The target is a bacterial dihydrofolate reductase: MILSHIVAVSENEVIGKDNKLLWHFSEDLTYFKKRTSGKIMIMGRKTFDSLGKPLPKRFHIVISRSLINSNNDQVKYVSSLQDAYTLAEKMTLSDSWPEEVMIVGGGQIYKESLADTDFIYLTRIPGEFNGDIHYSLTLPKDFGLAYSQFSDAHPGLRYEIWSRERSSSED

The starting binder is a nanobody: QVQLQESGGGLVQAGGSLRLSCAASGSTRRFALAGWYRQAPGKQREFVAISIFAINHYAGSVKGRFTISRDNAKNTVYLQMNSLEPEDTAVYYCNVLVRGRHYWGQGTQVTVSA

Backbone model:
Amino acid sequence: MILSHIVAVSENEVIGKDNKLLWHFSEDLTYFKKRTSGKIMIMGRKTFDSLGKPLPKRFHIVISRSLINSNNDQVKYVSSLQDAYTLAEKMTLSDSWPEEVMIVGGGQIYKESLADTDFIYLTRIPGEFNGDIHYSLTLPKDFGLAYSQFSDAHPGLRYEIWSRERSSSED
Amino acid sequence: QVQLQESGGGLVQAGGSLRLSCAASGSTRRFALAGWYRQAPGKQREFVAISIFAINHYAGSVKGRFTISRDNAKNTVYLQMNSLEPEDTAVYYCNVLVRGRHYWGQGTQVTVSA
């Protein structure tokens, strides 16, 4: 199982306010869909509720303090991040799902999972926003920048991909 | 341990094409990440192309001219370079990520003459 964050972050490290996005870039939504389609997603309950409905062609592992049975074949509730990992790992070993598992928020889930994460798909949103949910742009030192490109359509918008790098001595 | 063997470099006239290959041995695992970087004399190494979980990205200077691809059965990564320019002259390195570790090839020289 390979764990990846996918997140859009403002210049002042804001990712949202009151469980809402503070910006609307259709290009970034298209990128999110491209990276998450056909994959397992892990998210907090508030993030899941903000979707309105489960997204098509994706499996949703939803972390909730209350266990909820779902009638939807694409949704499973679990009580902890560790339970989400256990379920995701079982599913990826069955060869039914790609080995990359996408963590899609919210802020607490990103914080708790960062130490376990192999990739960060980071969209840098131009400007500063007044928000209460944050993601640190000071990444752990063992992450290296694998890709960075400004959007042609929105010059301030930048897509980065970070990978966790290991030296042979740190293995 | 993964070992990478780059090939396909050489001398080519401007406007010509080359295909670089990077064959992996020592591990048969599929690459989560595979990429090509280059370094011209007196310059820093720069990103050229990367494939991450089968989604490809390119540096602006090569977009539309270069194509990264893979053959998973051969554990080989390719860089097709078309419409080559003298500014593409560099040592080209492949990089792959296998089981949380990055491996680098020794590099292959590409020289584009006017």

The nanobody sits on target strands bearing Phe119, Tyr121, Tyr147 and Ile161, with CDR2 also reaching a helix at target Lys34 and Arg35. Numbering is sequential along each chain, not by an antibody scheme. All structures and binding changes here are computed, and none is confirmed by measurement.

The first trial is Phe53Tyr in CDR2, where the phenylalanine rests against target Ile2, Glu100 and Phe119. Per the model, it probably impairs recognition, so Phe53 stays. Tyrosine trades target Ile2 for Glu99, and binder His102 loses its packing against target Glu165. The added hydroxyl may suit this partly greasy spot poorly.

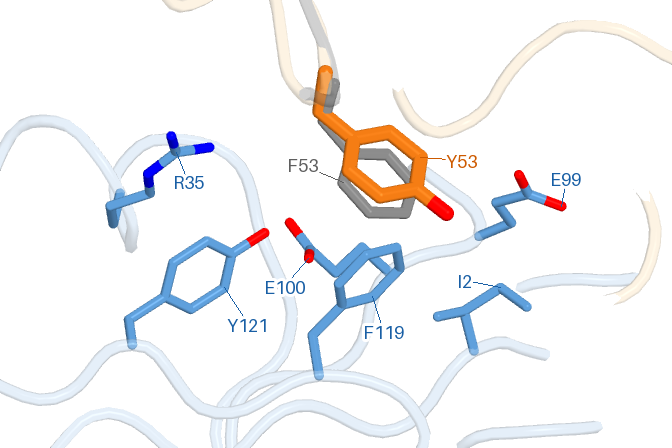
Phe53Tyr, with the old side chain gray, the new one orange, and target residues including Ile2, Glu99 and Phe119 blue. These views use one predicted model apiece and draw its polar contacts as dashes; a bond that most other predictions lack is treated as absent in the text.

Phe53Leu replaces the same ring with a smaller aliphatic group. The binder is predicted to bind more weakly, and the substitution is dropped. Leucine keeps target Ile2 and Glu100 but misses Phe119, suggesting that reach or aromatic shape matters alongside hydrophobicity.

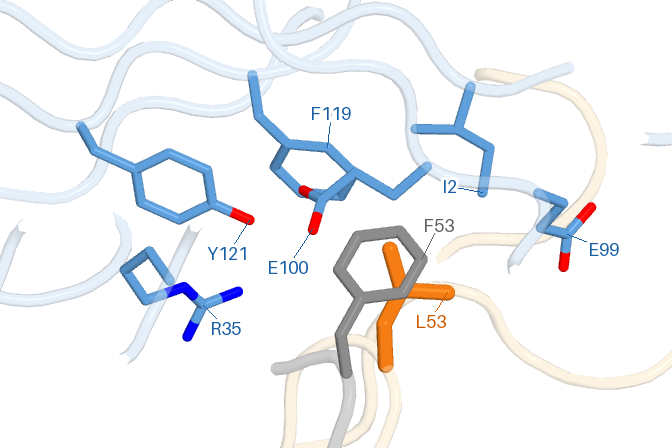
Phe53Leu beside target Ile2, Glu100 and Phe119.

Phe53Lys puts a positive charge where that ring meets target Glu100. When you make this substitution, predicted affinity falls sharply, and Phe53 again stays. No reliable binding geometry emerges, so the cost of burying a charge is only a plausible explanation.

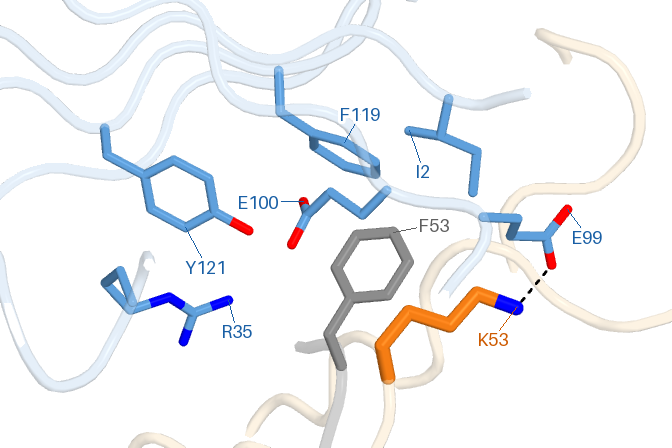
Phe53Lys with target Ile2, Glu99, Glu100 and Phe119.

Arg101Leu in CDR3 removes a salt bridge to target Asp171. Computed affinity is about level with the best design so far, which keeps Arg101. Leucine leans on target Ser168 instead. A salt bridge at the end of the target chain may simply be worth little.

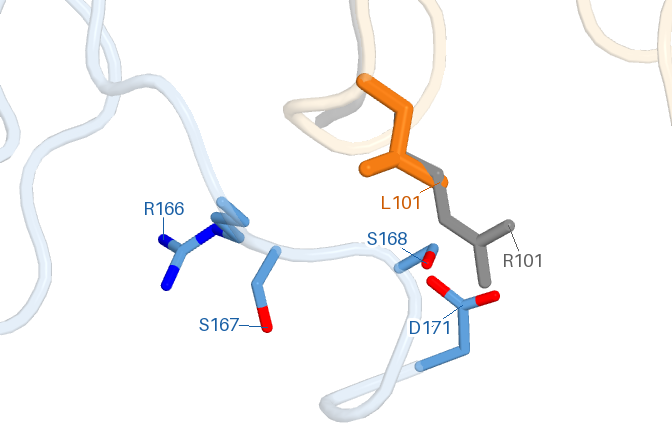
Arg101Leu near target Ser168 and Asp171.

Ile50Phe enlarges a CDR2 residue lying against target Ala146 and Tyr147. The variant is expected to fall short of the best design so far and is set aside. The ring keeps both contacts and adds target Ile161, so the contacts alone don't explain the loss.

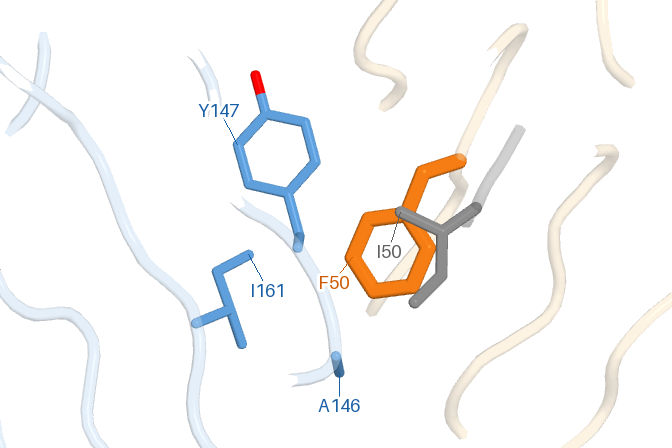
Ile50Phe against target Ala146, Tyr147 and Ile161.

Leu97Tyr changes a CDR3 residue that touches only target Phe119. It produces a predicted gain in binding and is carried forward. Tyrosine keeps that contact, extends to target Ser163 and Arg164, and hydrogen-bonds to the Arg164 backbone, so its length and polar tip probably both help. Elsewhere, binder His57 picks up target Tyr31, and the backbone of binder His102 bonds to target Glu165.

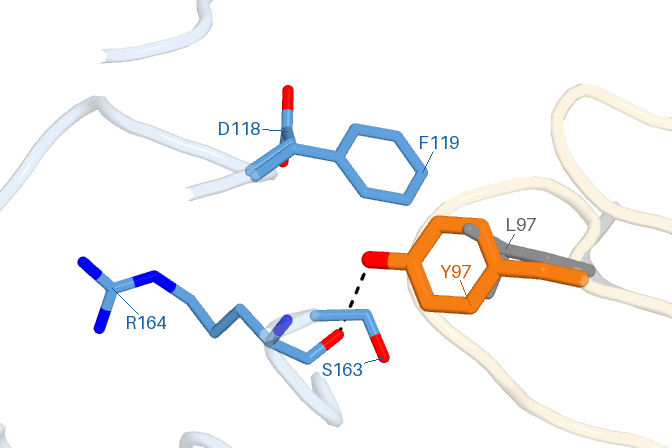
Leu97Tyr among target Phe119, Ser163 and Arg164.

His57Arg alters a CDR2 residue that hydrogen-bonds to target Arg35 and Tyr147 and nestles against Tyr31, Tyr147 and Ile161. Per the model, it probably impairs recognition severely, so His57 stays. Arginine retains only the Tyr147 packing and lands near target Lys34 and Arg35. Charge repulsion likely compounds the lost hydrogen bonds.

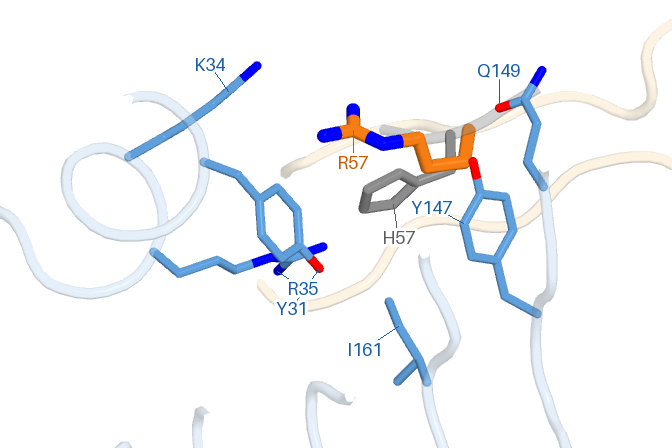
His57Arg with target Tyr31, Lys34, Arg35 and Tyr147.

His102Phe replaces a CDR3 residue that hydrogen-bonds to target Ser163 and, through its backbone, to Glu165. The binder is predicted to bind about as strongly as before, and His102 remains. Phenylalanine keeps the backbone bond and lies against both target residues, perhaps offsetting the lost side-chain bond. Binder His57 and Tyr97 lose touch with target Tyr31 and Ser163, respectively.

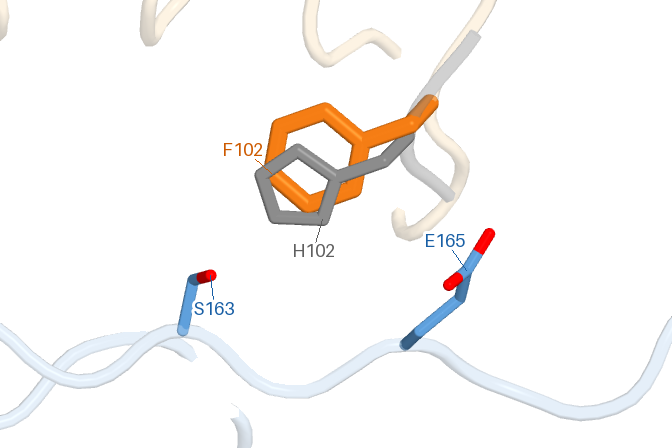
His102Phe beside target Ser163 and Glu165.

Tyr103Trp enlarges a CDR3 residue that only grazes target Asp171. When you put it in, modelled affinity roughly holds, and the substitution is not adopted. Tryptophan finds no lasting partner, which suggests a peripheral position, and binder His57 slips off target Tyr31.

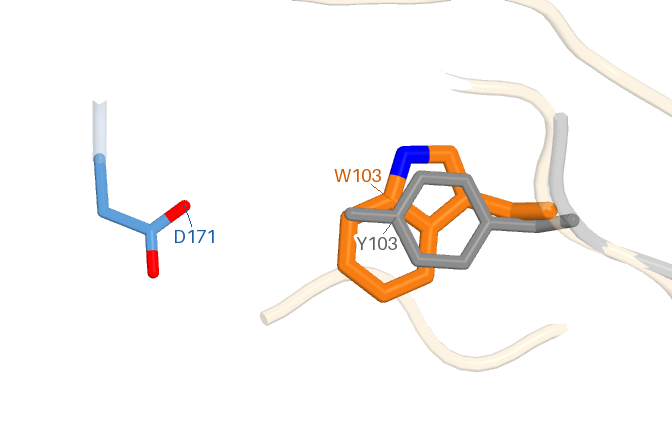
Tyr103Trp with target Asp171.

Tyr97Gln replaces the ring spanning target Phe119, Ser163 and Arg164. Relative to the best design so far, predicted affinity decreases, so Tyr97 stays. Glutamine touches only Phe119, as leucine does. Polarity apparently isn't enough without the reach to bond to the target backbone.

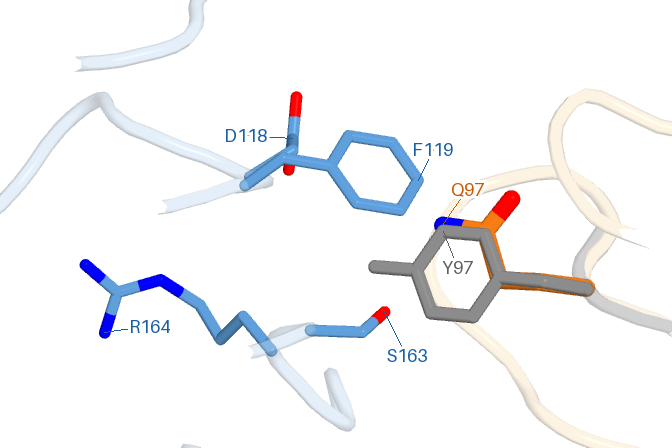
Tyr97Gln among target Phe119, Ser163 and Arg164.

Ile52Val trims a CDR2 residue that sits on target Tyr121 and Ile161 while its backbone hydrogen-bonds to Arg35. The variant is expected to surpass the best design so far in binding, and Val52 is carried forward with Tyr97. Valine preserves those contacts and adds target Phe119, possibly because the smaller side chain lets the loop settle closer.

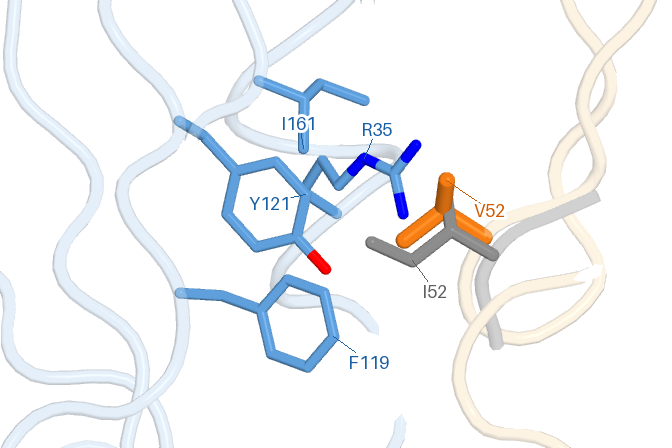
Ile52Val with target Arg35, Phe119, Tyr121 and Ile161.

Arg30Lys keeps the charge of a CDR1 residue that now forms a salt bridge with target Glu99. It produces essentially no net change in predicted binding, and Arg30 remains. Lysine makes no persistent contact, so this bridge probably contributes little.

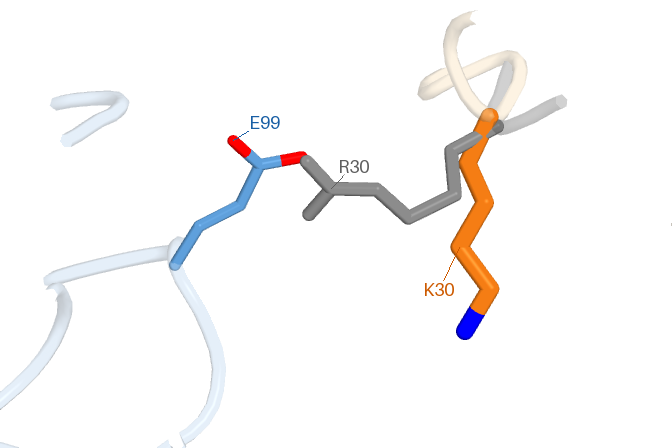
Arg30Lys near target Glu99.

Gly100Leu adds a side chain where CDR3 makes a backbone-to-backbone hydrogen bond with target Arg166. Per the model, it probably leaves recognition intact, and it is not adopted. Leucine keeps the bond and touches target Asp118 and Arg166. There seems to be room here, but little reward for a greasy group between charged neighbours.

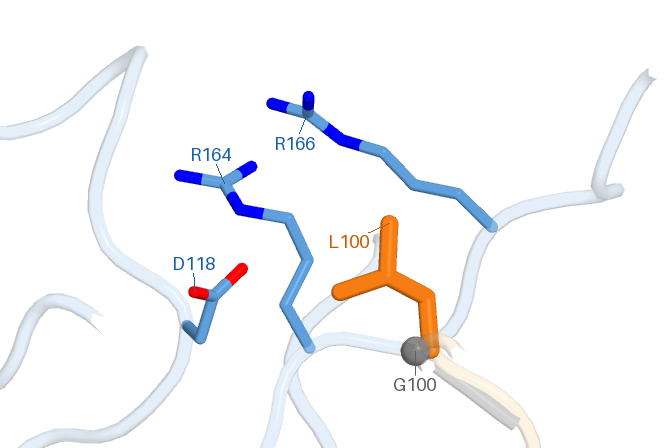
Gly100Leu beside target Asp118, Arg164 and Arg166.

Gly100Arg gives that same backbone-bonded position a long, positive side chain. The binder is predicted to bind more strongly, and Arg100 is carried forward. Arginine makes the contacts leucine does, plus a salt bridge to target Asp118 and a hydrogen bond to the backbone of target Met1. These polar additions likely outweigh the nearby positive charge of target Arg166.

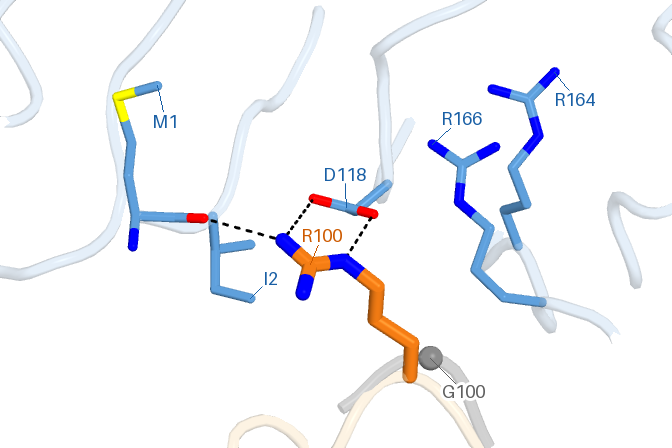
Gly100Arg with target Met1, Asp118 and Arg166.

Leu33Asn puts a polar group at a CDR1 position resting on target Phe119. With it, computed affinity falls, so Leu33 stays. Asparagine still touches that ring but is probably a poorer partner for it. Binder Ile50, Val52 and Arg100 also lose their respective contacts with target Ala146, Phe119 and Met1, and Arg100 nears the like charge of target Arg164. New contacts from binder Val52 to target Arg35 and binder Arg99 to target Arg166 apparently don't compensate.

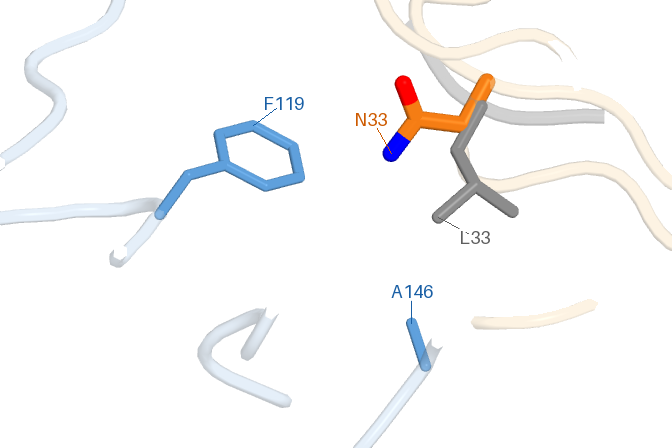
Leu33Asn with target Phe119 and Ala146.

Ala59Tyr enlarges a CDR2 residue that just brushes target Gln149. Predicted affinity is roughly maintained against the best design so far, which keeps Ala59. Tyrosine is hardly more engaged, so its bulk likely goes unused. Binder His57 gains a contact with target Ile161, while binder Tyr58 loses its backbone hydrogen bond to target Gln149.

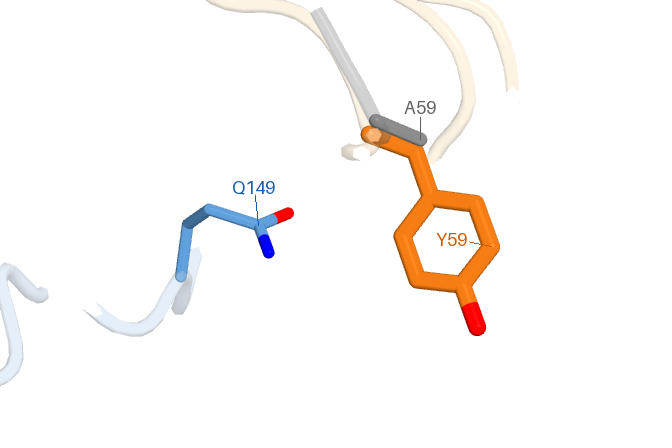
Ala59Tyr near target Gln149.

His102Ile removes the imidazole that hydrogen-bonds to target Ser163 and lies against Glu165. The variant is expected to roughly equal the best design so far in binding, and His102 remains. Isoleucine loses the Ser163 bond but keeps both the packing and the backbone bond to Glu165. As with phenylalanine, the side-chain hydrogen bond looks dispensable.

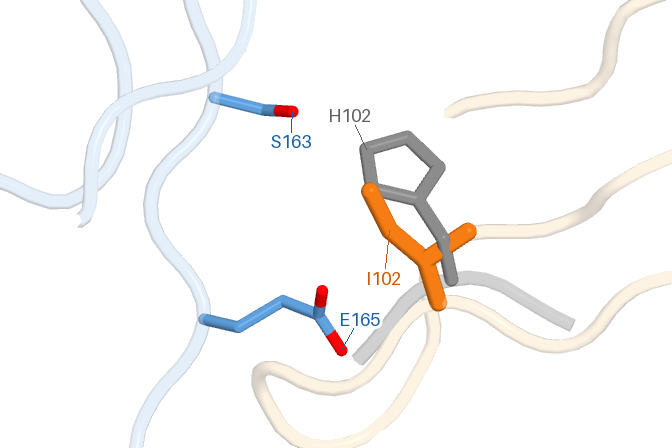
His102Ile beside target Ser163 and Glu165.

The best design overall carries Ile52Val, Leu97Tyr and Gly100Arg. It is predicted to bind far better than the starting nanobody, with a confidently modelled interface.

Its sequence is: QVQLQESGGGLVQAGGSLRLSCAASGSTRRFALAGWYRQAPGKQREFVAISVFAINHYAGSVKGRFTISRDNAKNTVYLQMNSLEPEDTAVYYCNVYVRRRHYWGQGTQVTVSA

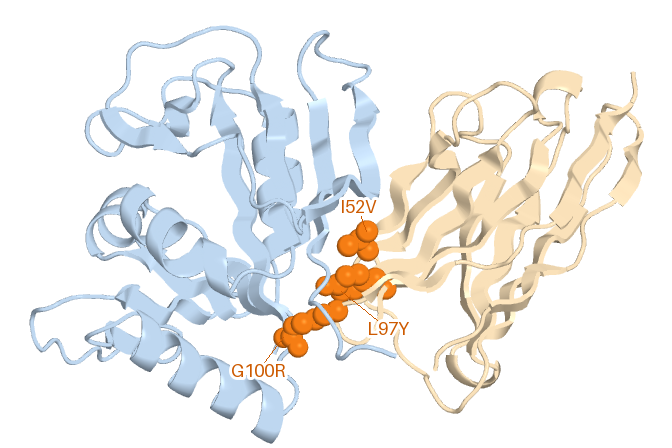
The whole final complex, with the target pale blue, the binder pale orange, and the side chains from Ile52Val, Leu97Tyr and Gly100Arg as orange spheres.

For this target, the predictions favor a well-fitted hydrophobic cluster around target Phe119, built from binder Ala32, Leu33, Val52, Phe53 and Tyr97. Among the residues tried, binder position 53 prefers phenylalanine, 52 the compact valine, and 97 a tyrosine long enough to bond to the target backbone. Beside target Tyr147, they favor keeping binder Ile50 and the hydrogen-bonding His57. At binder position 100, they favor an arginine that reaches target Asp118 and Met1.

The predictions argue against polar replacements at binder positions 33 and 53, a bulky ring at 50, and especially lysine at 53 or arginine at 57, the latter facing the target's positive helix. The substitutions tried at binder positions 30, 59, 101, 102 and 103 make little predicted difference, so those look like the places with the most freedom.